# A helical minibinder for the Gp-9-like pheromone-binding protein of Ceratina calcarata

The surface that the binder covers on pheromone-binding protein Gp-9-like isoform X1, from Ceratina calcarata, is largely helical and combines aromatic and aliphatic side chains with polar and charged ones. The binder has 83 residues and meets this surface with three helices and their connecting loops. All structures and effects on binding described here come from computation rather than measurement.

Target sequence: MIASLTEMWSIPRNEVEVCTGQTKVTYDDFMLFVDVIQSEGENNDTVRKASCTLACCAQAQGTMSGTNINMAAVHNLITNSSAPHVVKPRLHIAVDTCAELVKNINDGCDKFLQFIMCVCDDKWKITSY

Starting binder sequence: MSYEEITEEAKELLREMKERMKNGDKSPFSSYDIVEIVQLFLLFFILARIYEEIPEDASEEDLEEVKRYMEKILSRLREIINQ

A model of the two together, with the target as the first chain:
Amino acid sequence: MIASLTEMWSIPRNEVEVCTGQTKVTYDDFMLFVDVIQSEGENNDTVRKASCTLACCAQAQGTMSGTNINMAAVHNLITNSSAPHVVKPRLHIAVDTCAELVKNINDGCDKFLQFIMCVCDDKWKITSY
Amino acid sequence: MSYEEITEEAKELLREMKERMKNGDKSPFSSYDIVEIVQLFLLFFILARIYEEIPEDASEEDLEEVKRYMEKILSRLREIINQ
Repeated sequence: MIASLTEMWSIPRNEVEVCTGQTKVTYDDFMLFVDVIQSEGENNDTVRKASCTLACCAQAQGTMSGTNINMAAVHNLITNSSAPHVVKPRLHIAVDTCAELVKNINDGCDKFLQFIMCVCDDKWKITSY
Repeated sequence: MSYEEITEEAKELLREMKERMKNGDKSPFSSYDIVEIVQLFLLFFILARIYEEIPEDASEEDLEEVKRYMEKILSRLREIINQ
């Protein structure tokens, strides 16, 4: 078991299943979501089910409340994680920066998507190196 | 592994997942497994960005620590995908 890699993610299995049941998300929806994050693909209705599912999981985790990102919870996850010490300060800055950038988005699913896209920044693209 | 080898492995894992989904091989994965896979890819992408933006005055050991963490993510992904 790799609990240390998923410290930022400690949602009971049944709550994940509630979220996937609510959105009717499919495996294809999730793979499309990963493509959008990796490659700056379309961030519209085609990824909405995955975005809503992950936002639901964030709400269950306590990192979102309604459409608001719970920044104290996000920072606590980073602080308590097993991430390398050189990474944590950059993560703290990234999440603050990205939360400000998305603050005016009023839809929880869209806000989650744009927040994650901002944190992930598609410029790391494997093929562009 | 070099950084380039680590990122190539991630690209191969993503390609394998897409192929299995097109071929109907996705039935072994629970909803929880798929969400975990997505979370691990997201964490991997975040770490890749951070690795590329670490200042040049960072120690070689700090850079190796980040690469080892990324390798652990790949290892867990491979474990889930190969179940």

Each candidate adds several binder mutations to the parent sequence, the best design up to that point. Because the mutations arrive together, any explanation based on one of them is an inference.

## The central helix and its neighbours

The first candidate, Q39K/F45Y/A48V, leaves predicted binding about the same. In the binder's central helix, Phe45 lies against target Val34, Ile37, Gln38, Cys120 and Trp124, whereas tyrosine keeps only Gln38. Binder Val48 makes no steady contact, but Lys39 adds a hydrogen bond to the backbone of target Trp9, which may help offset the lost packing.

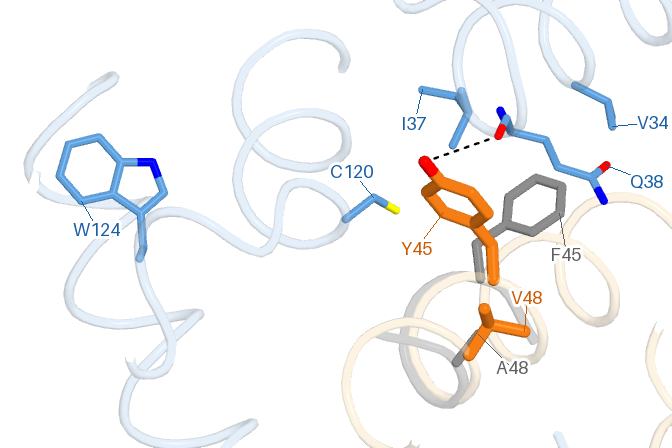
Binder mutations F45Y and A48V, with old side chains gray and new ones orange, beside target Val34, Ile37, Gln38, Cys120 and Trp124 in blue. Throughout, dashed lines are the polar contacts of just the one model drawn; the text goes by what most predictions agree on, which may be fewer bonds.

With Y32R/F45W/L47E/A48N, predicted binding is weaker. Binder Trp45 also reaches only target Gln38, and binder Arg32 gives up target Val16 while staying beside the positive Arg13. Binder Glu47 sets a carboxylate against the nonpolar target Val87, so both lost packing and poorly placed charge are plausible costs.

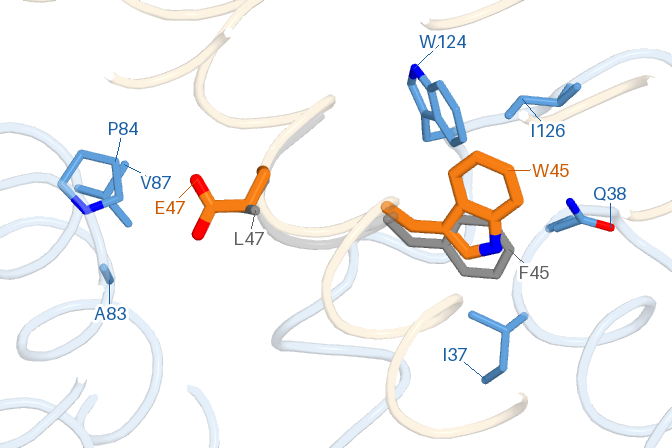
F45W and L47E with target Ile37, Gln38, Val87 and Trp124.

M17I/I50L/E65Y makes no appreciable difference to predicted binding. Binder Ile17 and Tyr65 keep their respective target partners, Met31 and Pro84. Leucine at binder position 50 releases target Arg90 but still covers Val87 and Leu91, apparently preserving the hydrophobic role of isoleucine.

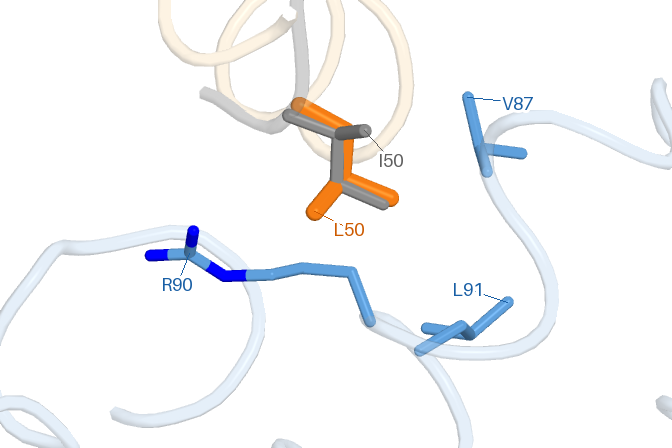
I50L beside target Val87, Arg90 and Leu91.

Predicted binding weakens with E52V/I54D/P55D/Y69L. In the binder's third helix, Tyr69 spans target Leu5, Ser82, Ala83 and Pro84, but the smaller leucine misses Ser82 and Ala83. Binder Asp55 gains a salt bridge to target Arg90, evidently too little compensation when binder positions 54 and 50 also lose target Val86 and Leu91, respectively.

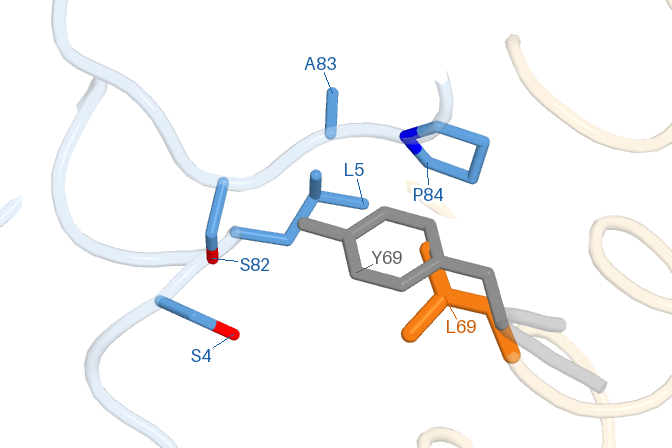
Y69L with target Leu5, Ser82, Ala83 and Pro84.

K26Y/L42M/R49E gives stronger predicted binding and becomes the parent sequence. Binder Met42 touches target Phe33, Ile37 and Ile116 just as leucine does, although its flexible side chain may fit them better. Binder Tyr26 and Glu49 give up salt bridges to target Asp28 and Asp121, and the glutamate approaches the like-charged target Asp122. The contacts therefore do not readily explain the gain.

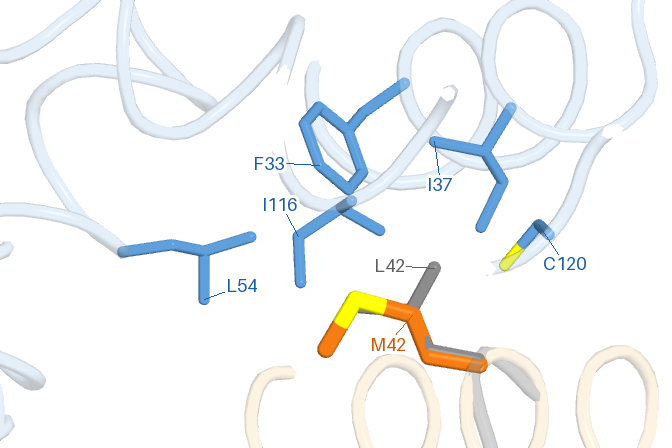
L42M among target Phe33, Ile37, Leu54, Ile116 and Cys120.

## The hydrophobic patch and its margins

On this background, S31F/F45T/K72Y leaves predicted binding essentially unchanged. Binder Phe31 spreads over target Thr20, Val25, Thr26, Tyr27 and Phe30, but lacks the serine's backbone hydrogen bond. Binder Thr45 trades target Val34 and Ile37 for Cys120 and a hydrogen bond to Gln38, while binder Tyr72 leaves target Leu5. Gains and losses seem to balance.

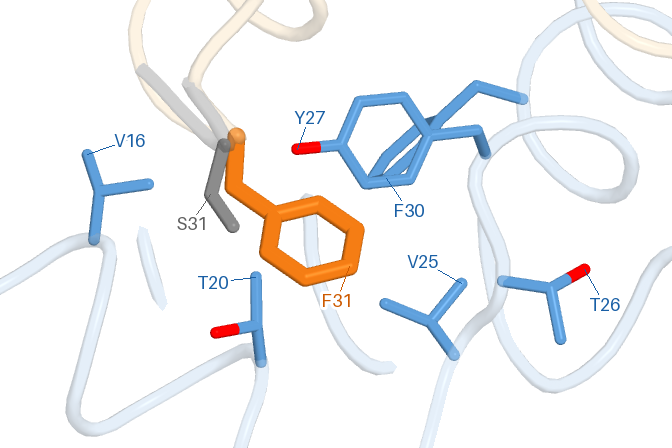
S31F with target Thr20, Val25, Thr26, Tyr27 and Phe30.

For K22R/E36K/D62Q, predicted binding is comparable to that of the parent sequence. Binder Gln62 loses the aspartate's hydrogen bond to target His85 but stays against Val86, and binder Arg22 and Lys36 only graze the target. These peripheral positions appear tolerant.

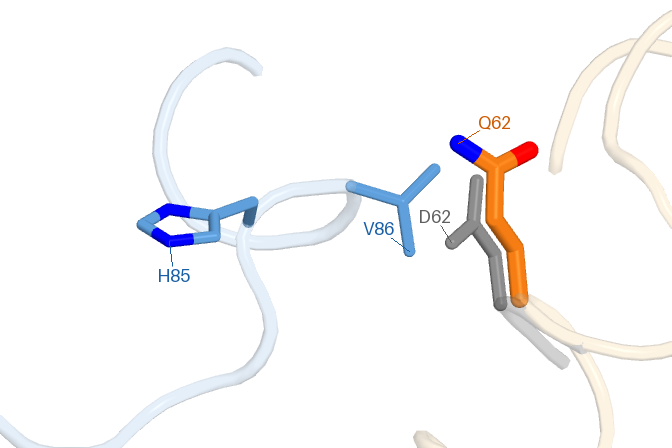
D62Q beside target His85 and Val86.

V38A/F45L/E49M/I50V weakens predicted binding. Shortening binder Val38 removes its contacts with target Phe33 and Val34, and shortening binder Ile50 removes target Leu91. Binder Leu45 exchanges target Val34 for Cys120, and binder Met49 reaches target Trp124, but these additions may not make up for the thinner hydrophobic packing.

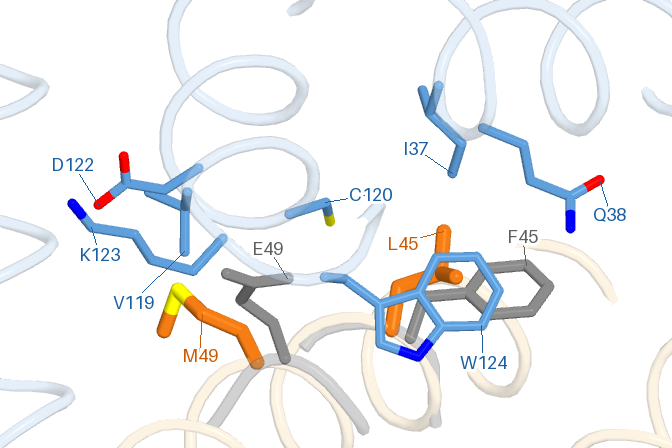
E49M and F45L with target Ile37, Gln38, Cys120, Asp122 and Trp124.

The candidate K18E/L43Q/F45V/V66L is predicted to bind more weakly. In the binder's first helix, Lys18 forms a salt bridge with target Asp35, and glutamate turns that attraction into a likely repulsion. Binder Val45 also loses target Val34, Ile37 and Gln38, and binder Leu66 loses target Pro84, so the charge reversal need not be the only cause.

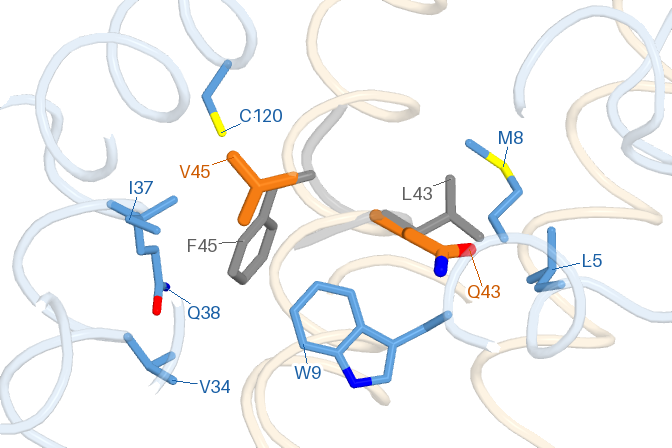
F45V and L43Q with target Leu5, Trp9, Val34, Ile37, Gln38 and Cys120.

Y26F/Y32W/I54E yields weaker predicted binding. Binder Phe26 retains target Tyr27, and binder Trp32 keeps target Arg13 and Val16 while adding a hydrogen bond to the Ile11 backbone. Binder position 54 has little contact to lose. The mutated sites thus explain little, though elsewhere binder Ser31 and Ile50 stop packing against target Thr20 and Leu91, respectively.

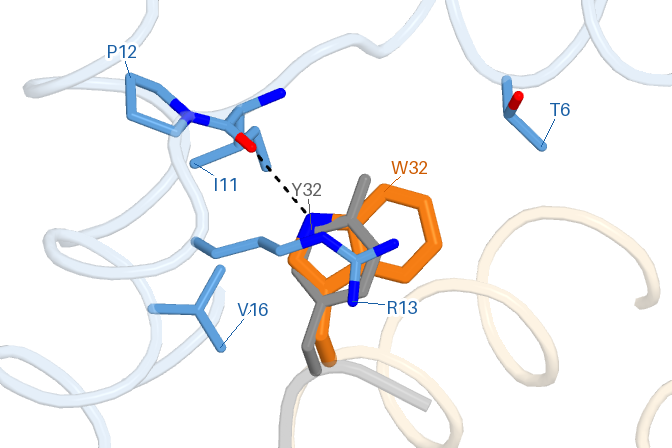
Y32W beside target Ile11, Arg13 and Val16.

With F29H/Y69Q/I73E, predicted binding is weaker than for the parent sequence. Binder His29 preserves the backbone hydrogen bond to target Tyr27, and binder Glu73 adds hydrogen bonds to target Ser4 and Leu5. However, binder Gln69 misses target Ser82 and Ala83, as leucine does, again suggesting that the tyrosine matters.

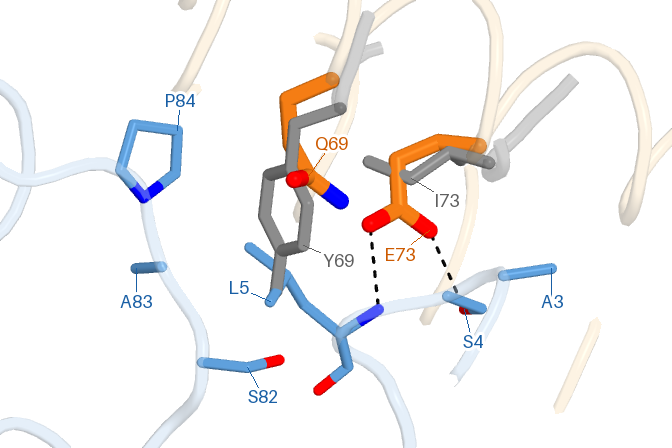
Y69Q and I73E with target Ser4, Leu5, Ser82, Ala83 and Pro84.

## The polar edge and the adjoining nonpolar surface

Predicted binding is stronger with S30D/S31N/Y32S/L47I, and these mutations pass into the parent sequence. Binder Asp30 turns a hydrogen bond with target Arg13 into a salt bridge. Binder Asn31 hydrogen-bonds to target Glu17 and Thr20 while keeping the backbone bond to Tyr27. Since binder Ser32 loses target Val16 and binder Ile47 only brushes target Val87, the new polar pairings are the likelier source of the gain.

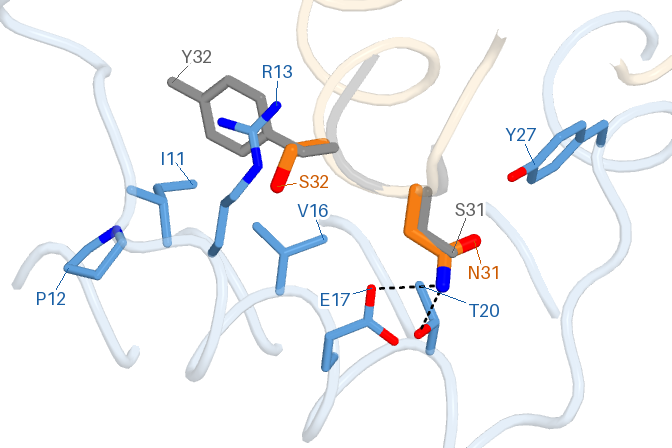
S31N and Y32S with target Arg13, Val16, Glu17, Thr20 and Tyr27.

S32V/F41V/Y69F results in weaker predicted binding. Binder Val32 gains target Val16 and Glu17, but binder Asn31 loses its hold on that glutamate, and binder Val41 scarcely reaches target Val34. Binder Phe69, lacking the tyrosine hydroxyl, loses target Ser82, as do the other replacements at this position.

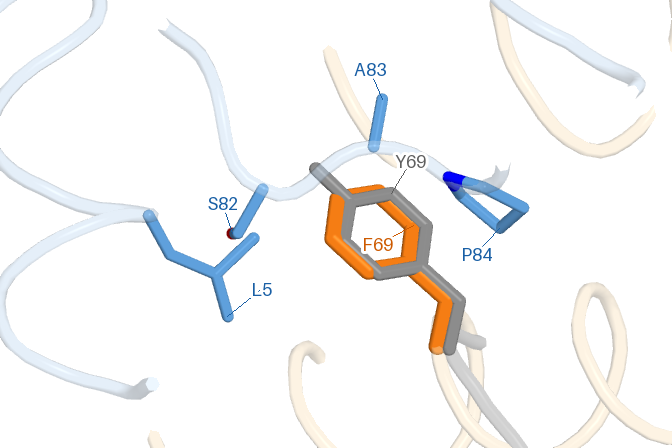
Y69F beside target Leu5, Ser82, Ala83 and Pro84.

Predicted binding holds steady with K22D/S32Y/E49M/E65D. Restoring binder Tyr32 recovers target Val16, whereas binder Met49 makes only glancing contacts and the shorter Asp65 loses a hydrogen bond to target His85. This suggests that serine at binder position 32 is not essential to the earlier gain.

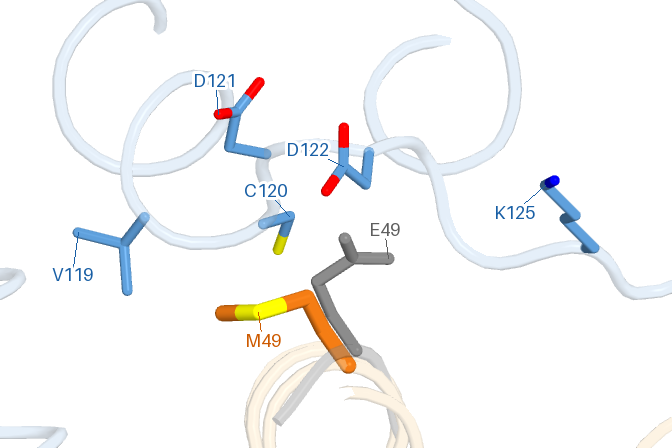
E49M with target Val119, Cys120, Asp121 and Asp122.

N31Q/E36L/F41L/I46Y makes predicted binding far weaker. The longer binder Gln31 keeps target Thr20 but bonds to the Val25 backbone instead of Glu17. Binder Leu36 loses the hydrogen bond to target Thr6, and binder Leu41 leaves target Val34. The bulky binder Tyr46 exchanges target Cys120 for Leu91, possibly displacing binder Ile50, which loses that contact. No single mutation can be assigned the large decline.

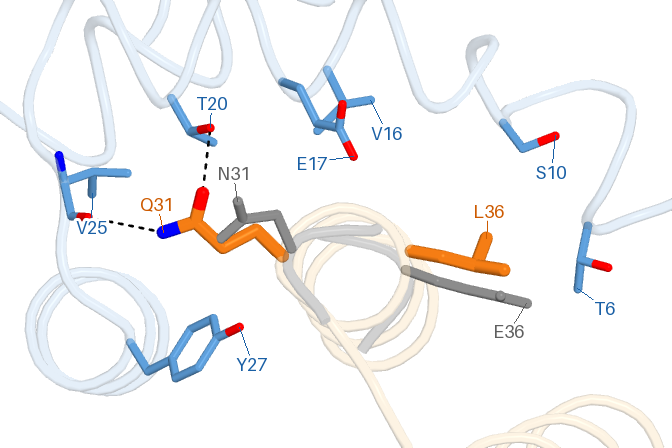
N31Q and E36L with target Thr6, Glu17, Thr20, Val25 and Tyr27.

K18H/V38A/M42I leaves predicted binding at about the same level. Binder His18 replaces the salt bridge to target Asp35 with a hydrogen bond. Binder Ala38 again keeps only target Phe30, while binder Ile42 retains target Phe33 and Ile37 and swaps Ile116 for Trp9. Alanine at position 38 is thus tolerable in at least this combination.

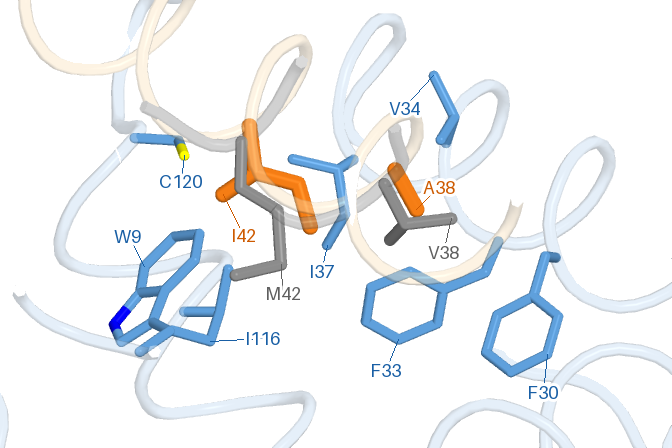
M42I and V38A among target Trp9, Phe30, Phe33, Val34, Ile37 and Ile116.

## The interface as a whole

The best design combines K26Y/L42M/R49E with S30D/S31N/Y32S/L47I. It is predicted to bind more strongly than the starting design, and its interface is modelled with confidence.

Final binder sequence: MSYEEITEEAKELLREMKERMKNGDYSPFDNSDIVEIVQLFMLFFIIAEIYEEIPEDASEEDLEEVKRYMEKILSRLREIINQ

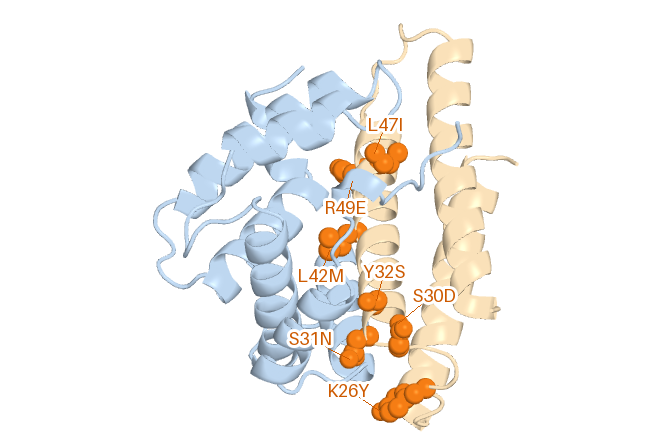
The final complex, with the target pale blue, the binder pale orange and side chains that differ from the start shown as orange spheres.

The predictions favor a nonpolar face on the binder's central helix. Its Ile34, Val35, Val38, Phe41 and Met42 cover the target patch formed by Tyr27, Phe30, Phe33, Val34, Ile37 and Ile116, and binder Ile46 meets target Val119 and Cys120. Binder position 50 appears to need an aliphatic side chain, isoleucine or leucine, long enough to reach target Leu91, since every candidate that loses this contact has weaker predicted binding.

Around that face, the predictions favor complementary polar groups: binder Asp30 against target Arg13, binder Asn31 against target Glu17 and Thr20, and a cation or hydrogen-bond donor at binder position 18 facing target Asp35. They also favor keeping binder Tyr69 across target Leu5, Ser82, Ala83 and Pro84. Binder position 45 is less clear, as tyrosine and threonine occur in neutral candidates, and tryptophan, leucine and valine in those predicted to be weaker.

The changes to avoid, on the same computed evidence, are acidic residues at binder positions 18, 47 and 54, smaller aliphatic residues in place of Phe41, tyrosine at position 46 and replacement of Tyr69. Each of these preferences is inferred from mutations made in groups, and none is tested alone.